Designing a minibinder against a bacterial SinR family protein

Target sequence: MQTFLIGYDLNKTGQDYADLIDAIKKLSSKWWHHLDSTWIIKSNSTAIAIRDILAAHIDDNDELLVVKLTGDGAWAGFNDKGTKWLITNLPTT

Starting binder: SKEQEYLNRAKEIFKSIMSGAKNKKLAQEMVSIVNGIKTAEEAAAYVKEIYGRIEKGEPVTKAEERKANSLDVLLAYAAEIKANQ

All structures and binding changes here come from a model's assessment of each variant's interface, not from measurement.

1. Problem: What does Lys22His/Asn69His do to the starting binder? Solution: Predicted binding is weaker. In the binder's loop, His22 keeps the backbone hydrogen bond to target Ala56 but loses lysine's contacts with target Asp16 and Ile58. His69 in helix 4 preserves asparagine's contacts, while binder Tyr51 loses target Thr46. The shorter reach at position 22 may matter, though neither substitution is tested alone.

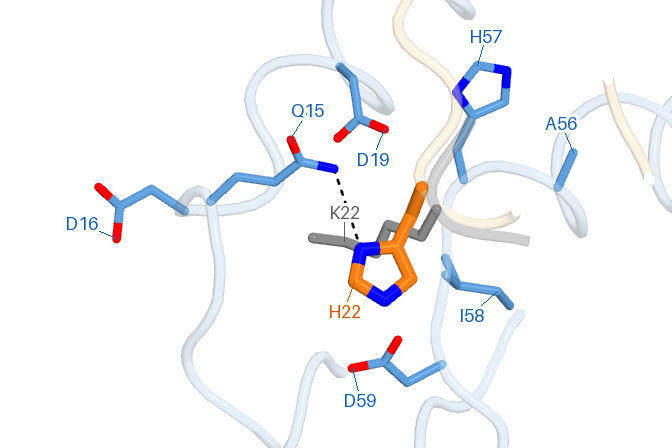
Lys22His near target Asp16, Ala56 and His57, with the old side chain gray, the new one orange and target residues blue. Here and below, any dashes link polar atoms that lie close in one sampled model; a bond that most other predictions lack is treated as absent in the text.

2. Problem: How does the binder fare with Met30Glu/Val73Lys? Solution: It ranks far worse, and no reliable complex is predicted. Met30 in helix 2 lies against target Asp52, and Val73 in helix 4 against target Ala49 and Ile53. Glutamate would face a like charge and lysine a nonpolar patch, so either could be responsible.

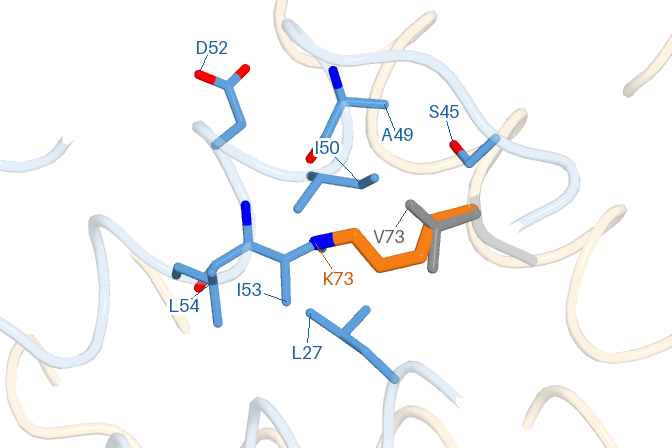
Val73Lys, overlaid on the earlier design's pose, near target Leu27, Ala49 and Ile53.

3. Problem: What follows from Tyr51Ser in helix 3? Solution: The variant scores below the starting design. Tyrosine hydrogen-bonds to target Thr46 and rests against it and Ile48. Serine makes no lasting contact, probably because it is too short to span the gap.

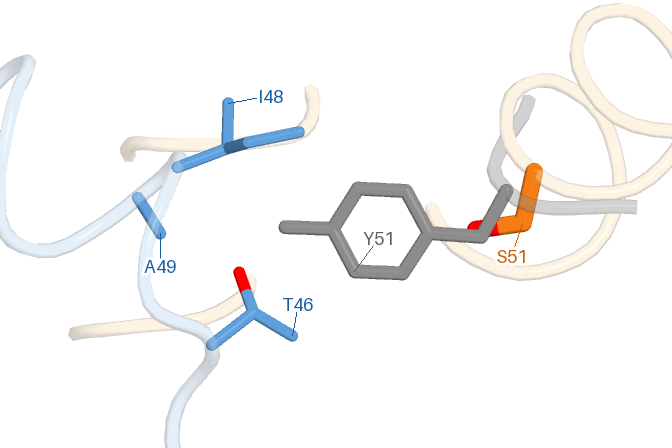
Tyr51Ser near target Thr46, Ile48 and Ala49.

4. Problem: What is the effect of Met30Arg/Ala76Gly/Ala79Met? Solution: Predicted binding is stronger, and this becomes the current lead. Arg30 forms a salt bridge with target Asp52 and leans on target Ile53. In helix 4, Gly76 trades alanine's packing for a backbone hydrogen bond to target Asn44, which Met79 now reaches too. Charge pairing is a plausible contributor, but the gain belongs to the three substitutions together.

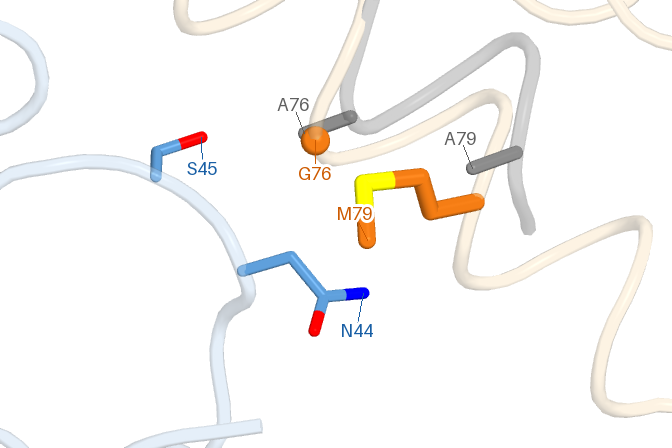
Ala76Gly and Ala79Met near target Asn44 and Ser45.

5. Problem: Where does Phe14Tyr/Met18Leu/Ser70Ala score against the current lead? Solution: Far below it, with the binder's placement uncertain. Phe14 and Met18 in helix 1 both press on target Ile53, which Ser70 in helix 4 only grazes. An added hydroxyl or a branched side chain may fit this nonpolar spot poorly, although the effects cannot be separated.

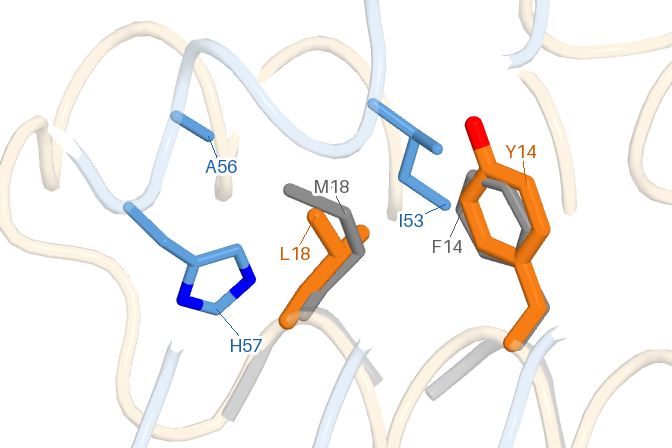
Phe14Tyr and Met18Leu near target Ile53, Ala56 and His57.

6. Problem: What does Tyr51Lys do? Solution: It is predicted to weaken binding. Lysine only brushes target Thr46, where tyrosine offers both packing and a hydrogen bond, and binder Asp72 also loses contacts with that threonine. Length and positive charge alone seem not to replace tyrosine.

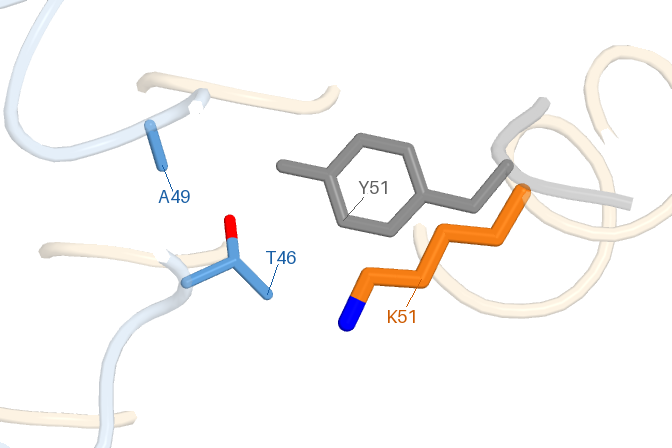
Tyr51Lys near target Thr46 and Ala49.

7. Problem: How does Glu65Tyr in helix 4 compare? Solution: It ranks far worse, and the model cannot place the binder with confidence. Glu65 scarcely reaches target Ile48 in the current lead, so its contacts do not explain the drop. Its salt bridge to target Arg51 in the starting design suggests that charge could matter, as could tyrosine's bulk.

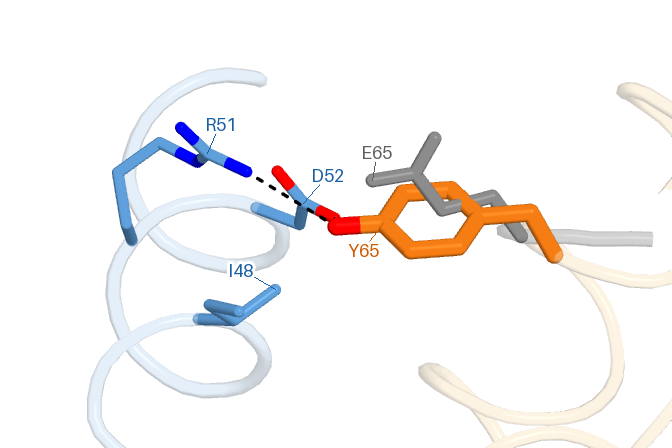
Glu65Tyr near target Ile48, Arg51 and Asp52.

8. Problem: What happens with Ala21Tyr, in the loop after helix 1? Solution: Predicted binding is much weaker, with no dependable bound structure. Alanine's methyl group sits directly against target Ala56, and such a close approach probably leaves no room for an aromatic ring.

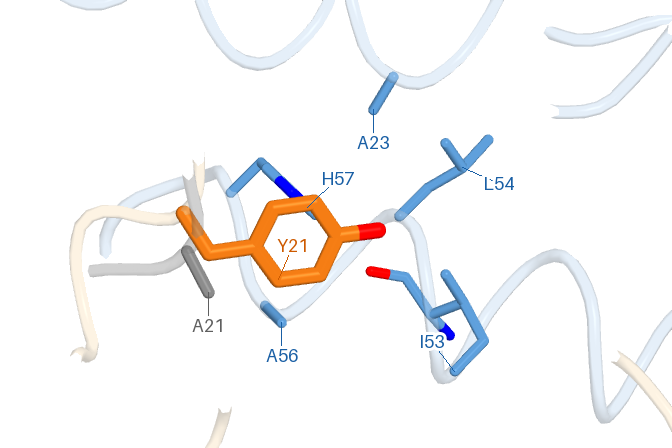
Ala21Tyr, overlaid on the earlier design's pose, near target Ile53, Ala56 and His57.

9. Problem: What comes of Ala21Glu/Glu80Lys? Solution: The pair scores far below the current lead, and its binding arrangement is unresolved. Ala21 touches target Ala56, while Glu80 in helix 4 hydrogen-bonds to the side chain and backbone of target Ser29. Glutamate may crowd the first site, and lysine's side chain cannot accept hydrogen bonds at the second. Either might suffice.

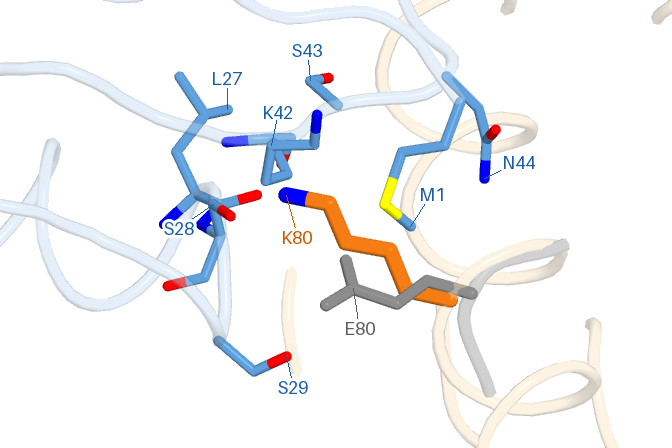
Glu80Lys, overlaid on the earlier design's pose, near target Met1, Ser29 and Lys42.

10. Problem: How does Ile13Gln/Tyr51Arg rank? Solution: It ranks better and becomes the current lead. Arg51 retains a hydrogen bond to target Thr46, which serine and lysine do not, while Gln13 in helix 1 has no persistent contact. Elsewhere, binder Ile17 gains packing against target Ile53, and binder Tyr77 a hydrogen bond to the backbone of target Lys26. The benefit may therefore be partly indirect, and neither substitution can claim it alone.

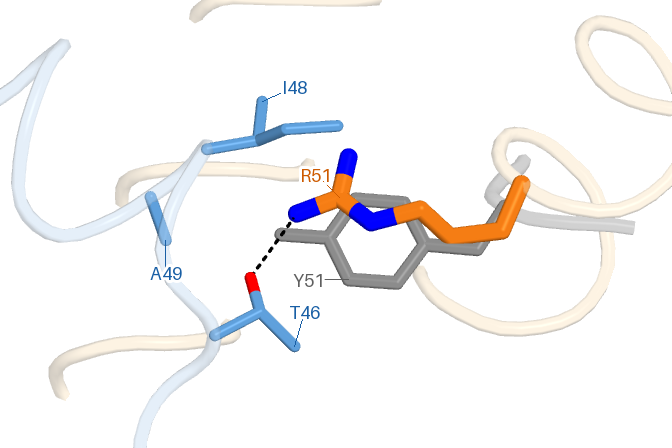
Tyr51Arg near target Thr46, Ile48 and Ala49.

11. Problem: What does Lys22Asn/Arg51Glu/Asn69Gln change? Solution: It is predicted to weaken binding greatly, leaving no trustworthy complex. In the current lead, Lys22 forms a salt bridge with target Asp16, Arg51 hydrogen-bonds to target Thr46, and Asn69 to target Asp52. Making the binder more negative near these aspartates may hurt, as may lengthening residue 69.

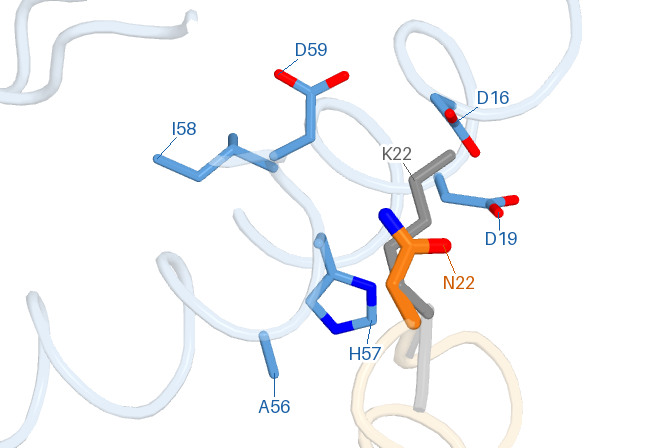
Lys22Asn near target Asp16, Ala56 and Asp59.

12. Problem: Where does Arg30His/Tyr77Leu/Met79Gln land? Solution: It ranks about level, so the current lead stays. His30 touches target Asp52 and Ile53 without arginine's salt bridge. Leu77 in helix 4 keeps contact with target Leu27 but drops the hydrogen bond to target Lys26, and Gln79 still meets target Asn44. A level result can conceal opposing effects.

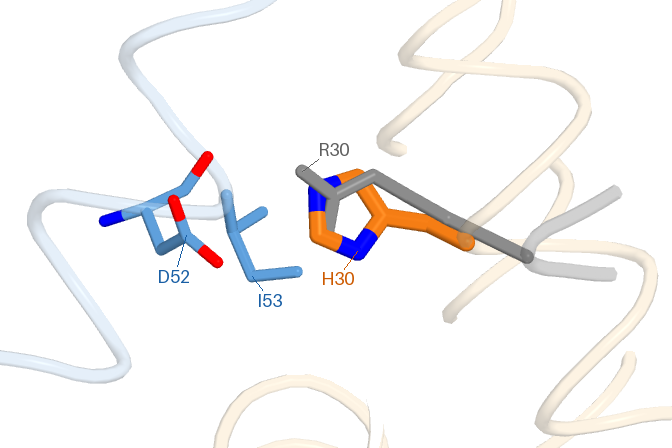
Arg30His near target Asp52 and Ile53.

13. Problem: What does Tyr77Leu do alone? Solution: Predicted binding is stronger, and the substitution is carried forward. Leucine covers target Leu27 and gives up tyrosine's hydrogen bond to the backbone of target Lys26, which binder Gln13 now supplies. Binder Ser16 and Glu80 gain packing against target Lys26 and Ser28, respectively, so the smaller side chain may let its neighbors settle closer. By inference, Arg30His/Met79Gln together cancel this benefit in the previous trial.

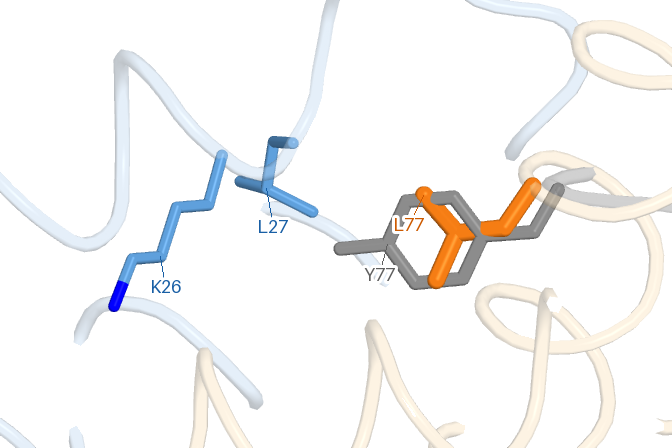
Tyr77Leu near target Lys26 and Leu27.

14. Problem: How does the loop substitution Gly57Asn fare? Solution: Predicted binding is essentially unchanged, and the current lead remains. Neither glycine nor asparagine holds a contact with the target, consistent with a position outside the interface.

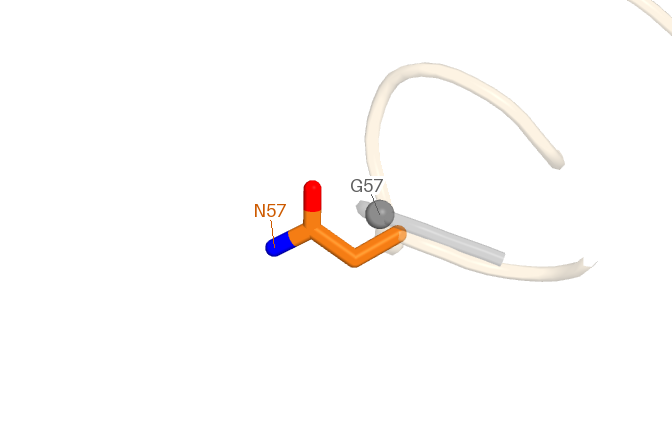
Gly57Asn, with no target residue close enough to be drawn.

15. Problem: What is the result of Glu80Asp? Solution: It scores about the same and is not adopted. Aspartate keeps the hydrogen bonds to the side chain and backbone of target Ser29, but lacks glutamate's packing against target Ser28 and Ser29. The carboxylate appears to matter more than the length of the chain carrying it.

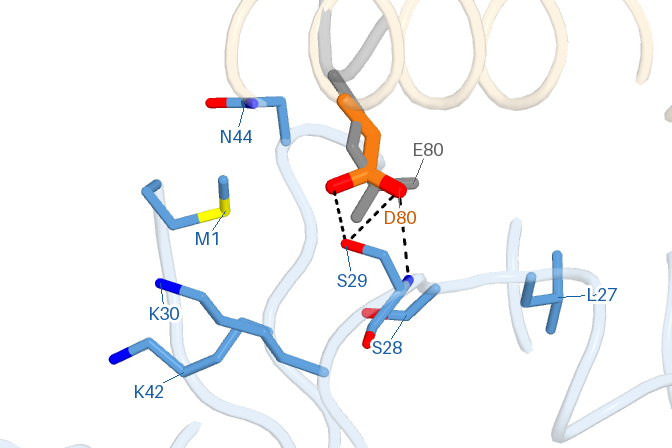
Glu80Asp near target Ser28, Ser29 and Lys42.

16. Problem: How does Ile17Val/Arg51Met/Met79Leu compare? Solution: It ranks worse. Val17 in helix 1 keeps its contacts with target Lys26 and His57 but no longer reaches target Leu27. Met51 loses what is by now only a glancing contact with target Thr46 and Ala49, while Leu79 still lies against target Asn44. Reduced packing or the lost charge could account for the decline.

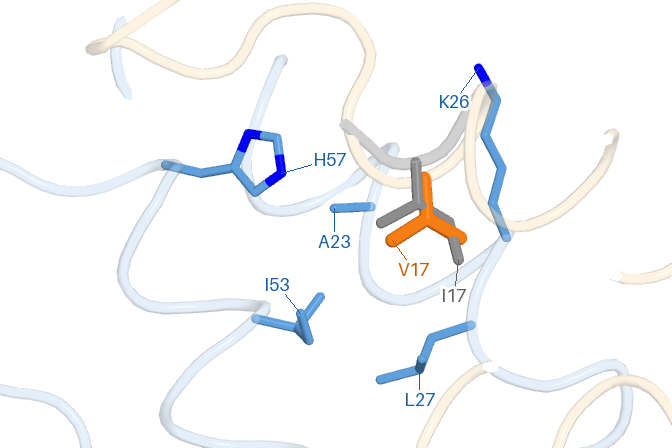
Ile17Val near target Lys26, Leu27 and His57.

17. Problem: What follows from Arg30Met/Asp72Ala? Solution: Predicted binding is far weaker. Met30 touches target Asp52 but loses the salt bridge and the contact with target Ile53. In helix 4, Ala72 only skims the surface where aspartate hydrogen-bonds to target Ser45 and Thr46. Removing both polar anchors together probably explains the size of the loss.

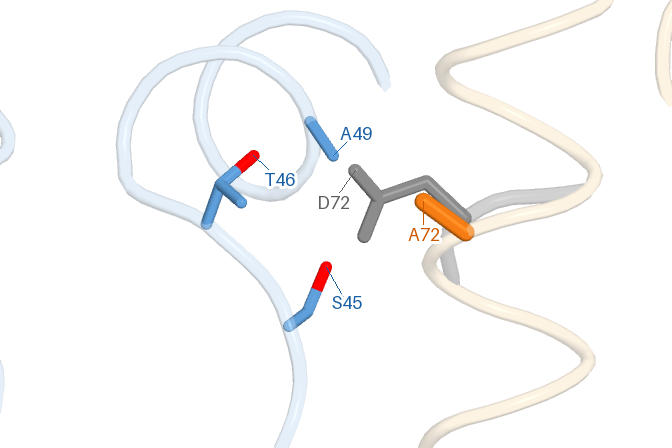
Asp72Ala near target Ser45, Thr46 and Ala49.

18. Problem: What is the effect of Ser16Val/Ile17Val/Lys22Tyr? Solution: The variant scores below the current lead. Val16 cannot make serine's hydrogen bond to target Lys26, whereas Val17 here retains isoleucine's contacts. Tyr22 leaves target His57 and gains target Gln15 and Asp59, while binder Asn84 loses its hydrogen bond to target Ser29. The new contacts apparently do not repay the lost bonds and charge.

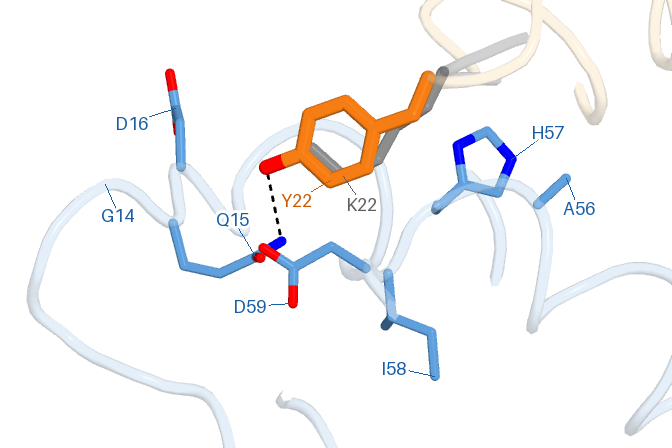
Lys22Tyr near target Gln15, Ile58 and Asp59.

The best design overall comes from trial 13 and carries Ile13Gln/Met30Arg/Tyr51Arg/Ala76Gly/Tyr77Leu/Ala79Met. It ranks far better than the start, and its interface is predicted with confidence.

Final binder: SKEQEYLNRAKEQFKSIMSGAKNKKLAQERVSIVNGIKTAEEAAAYVKEIRGRIEKGEPVTKAEERKANSLDVLLGLAMEIKANQ

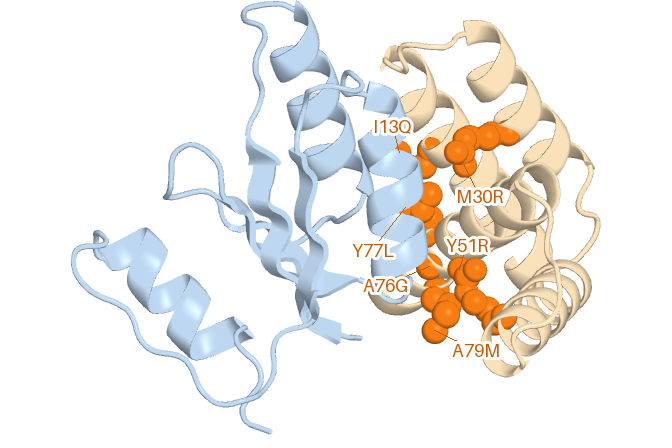
The whole final complex, with the target pale blue, the binder pale orange and side chains that differ from the start as orange spheres.

The predictions favor a nonpolar center, with binder Phe14, Ile17, Met18, Val73 and Leu77 covering target Leu27, Ala49 and Ile53. Leucine is preferred to tyrosine at binder position 77, and a small alanine at 21 suits the close approach to target Ala56.

Around that center, they favor matched polar partners: binder Arg30 and Asn69 at target Asp52, binder Asp72 at target Ser45 and Thr46, binder Ser16 at target Lys26, and either acidic residue at binder position 80 for target Ser29. The better-ranked binders also keep Lys22, Glu65 and a long hydrogen-bonding residue, tyrosine or arginine, at 51.

Single substitutions argue against tyrosine at binder position 21 or 65 and against serine or lysine at 51. Combined substitutions suggest, less firmly, avoiding charge in the nonpolar center, an acid facing target Asp52, and removal of the binder's carboxylates at 72 and 80.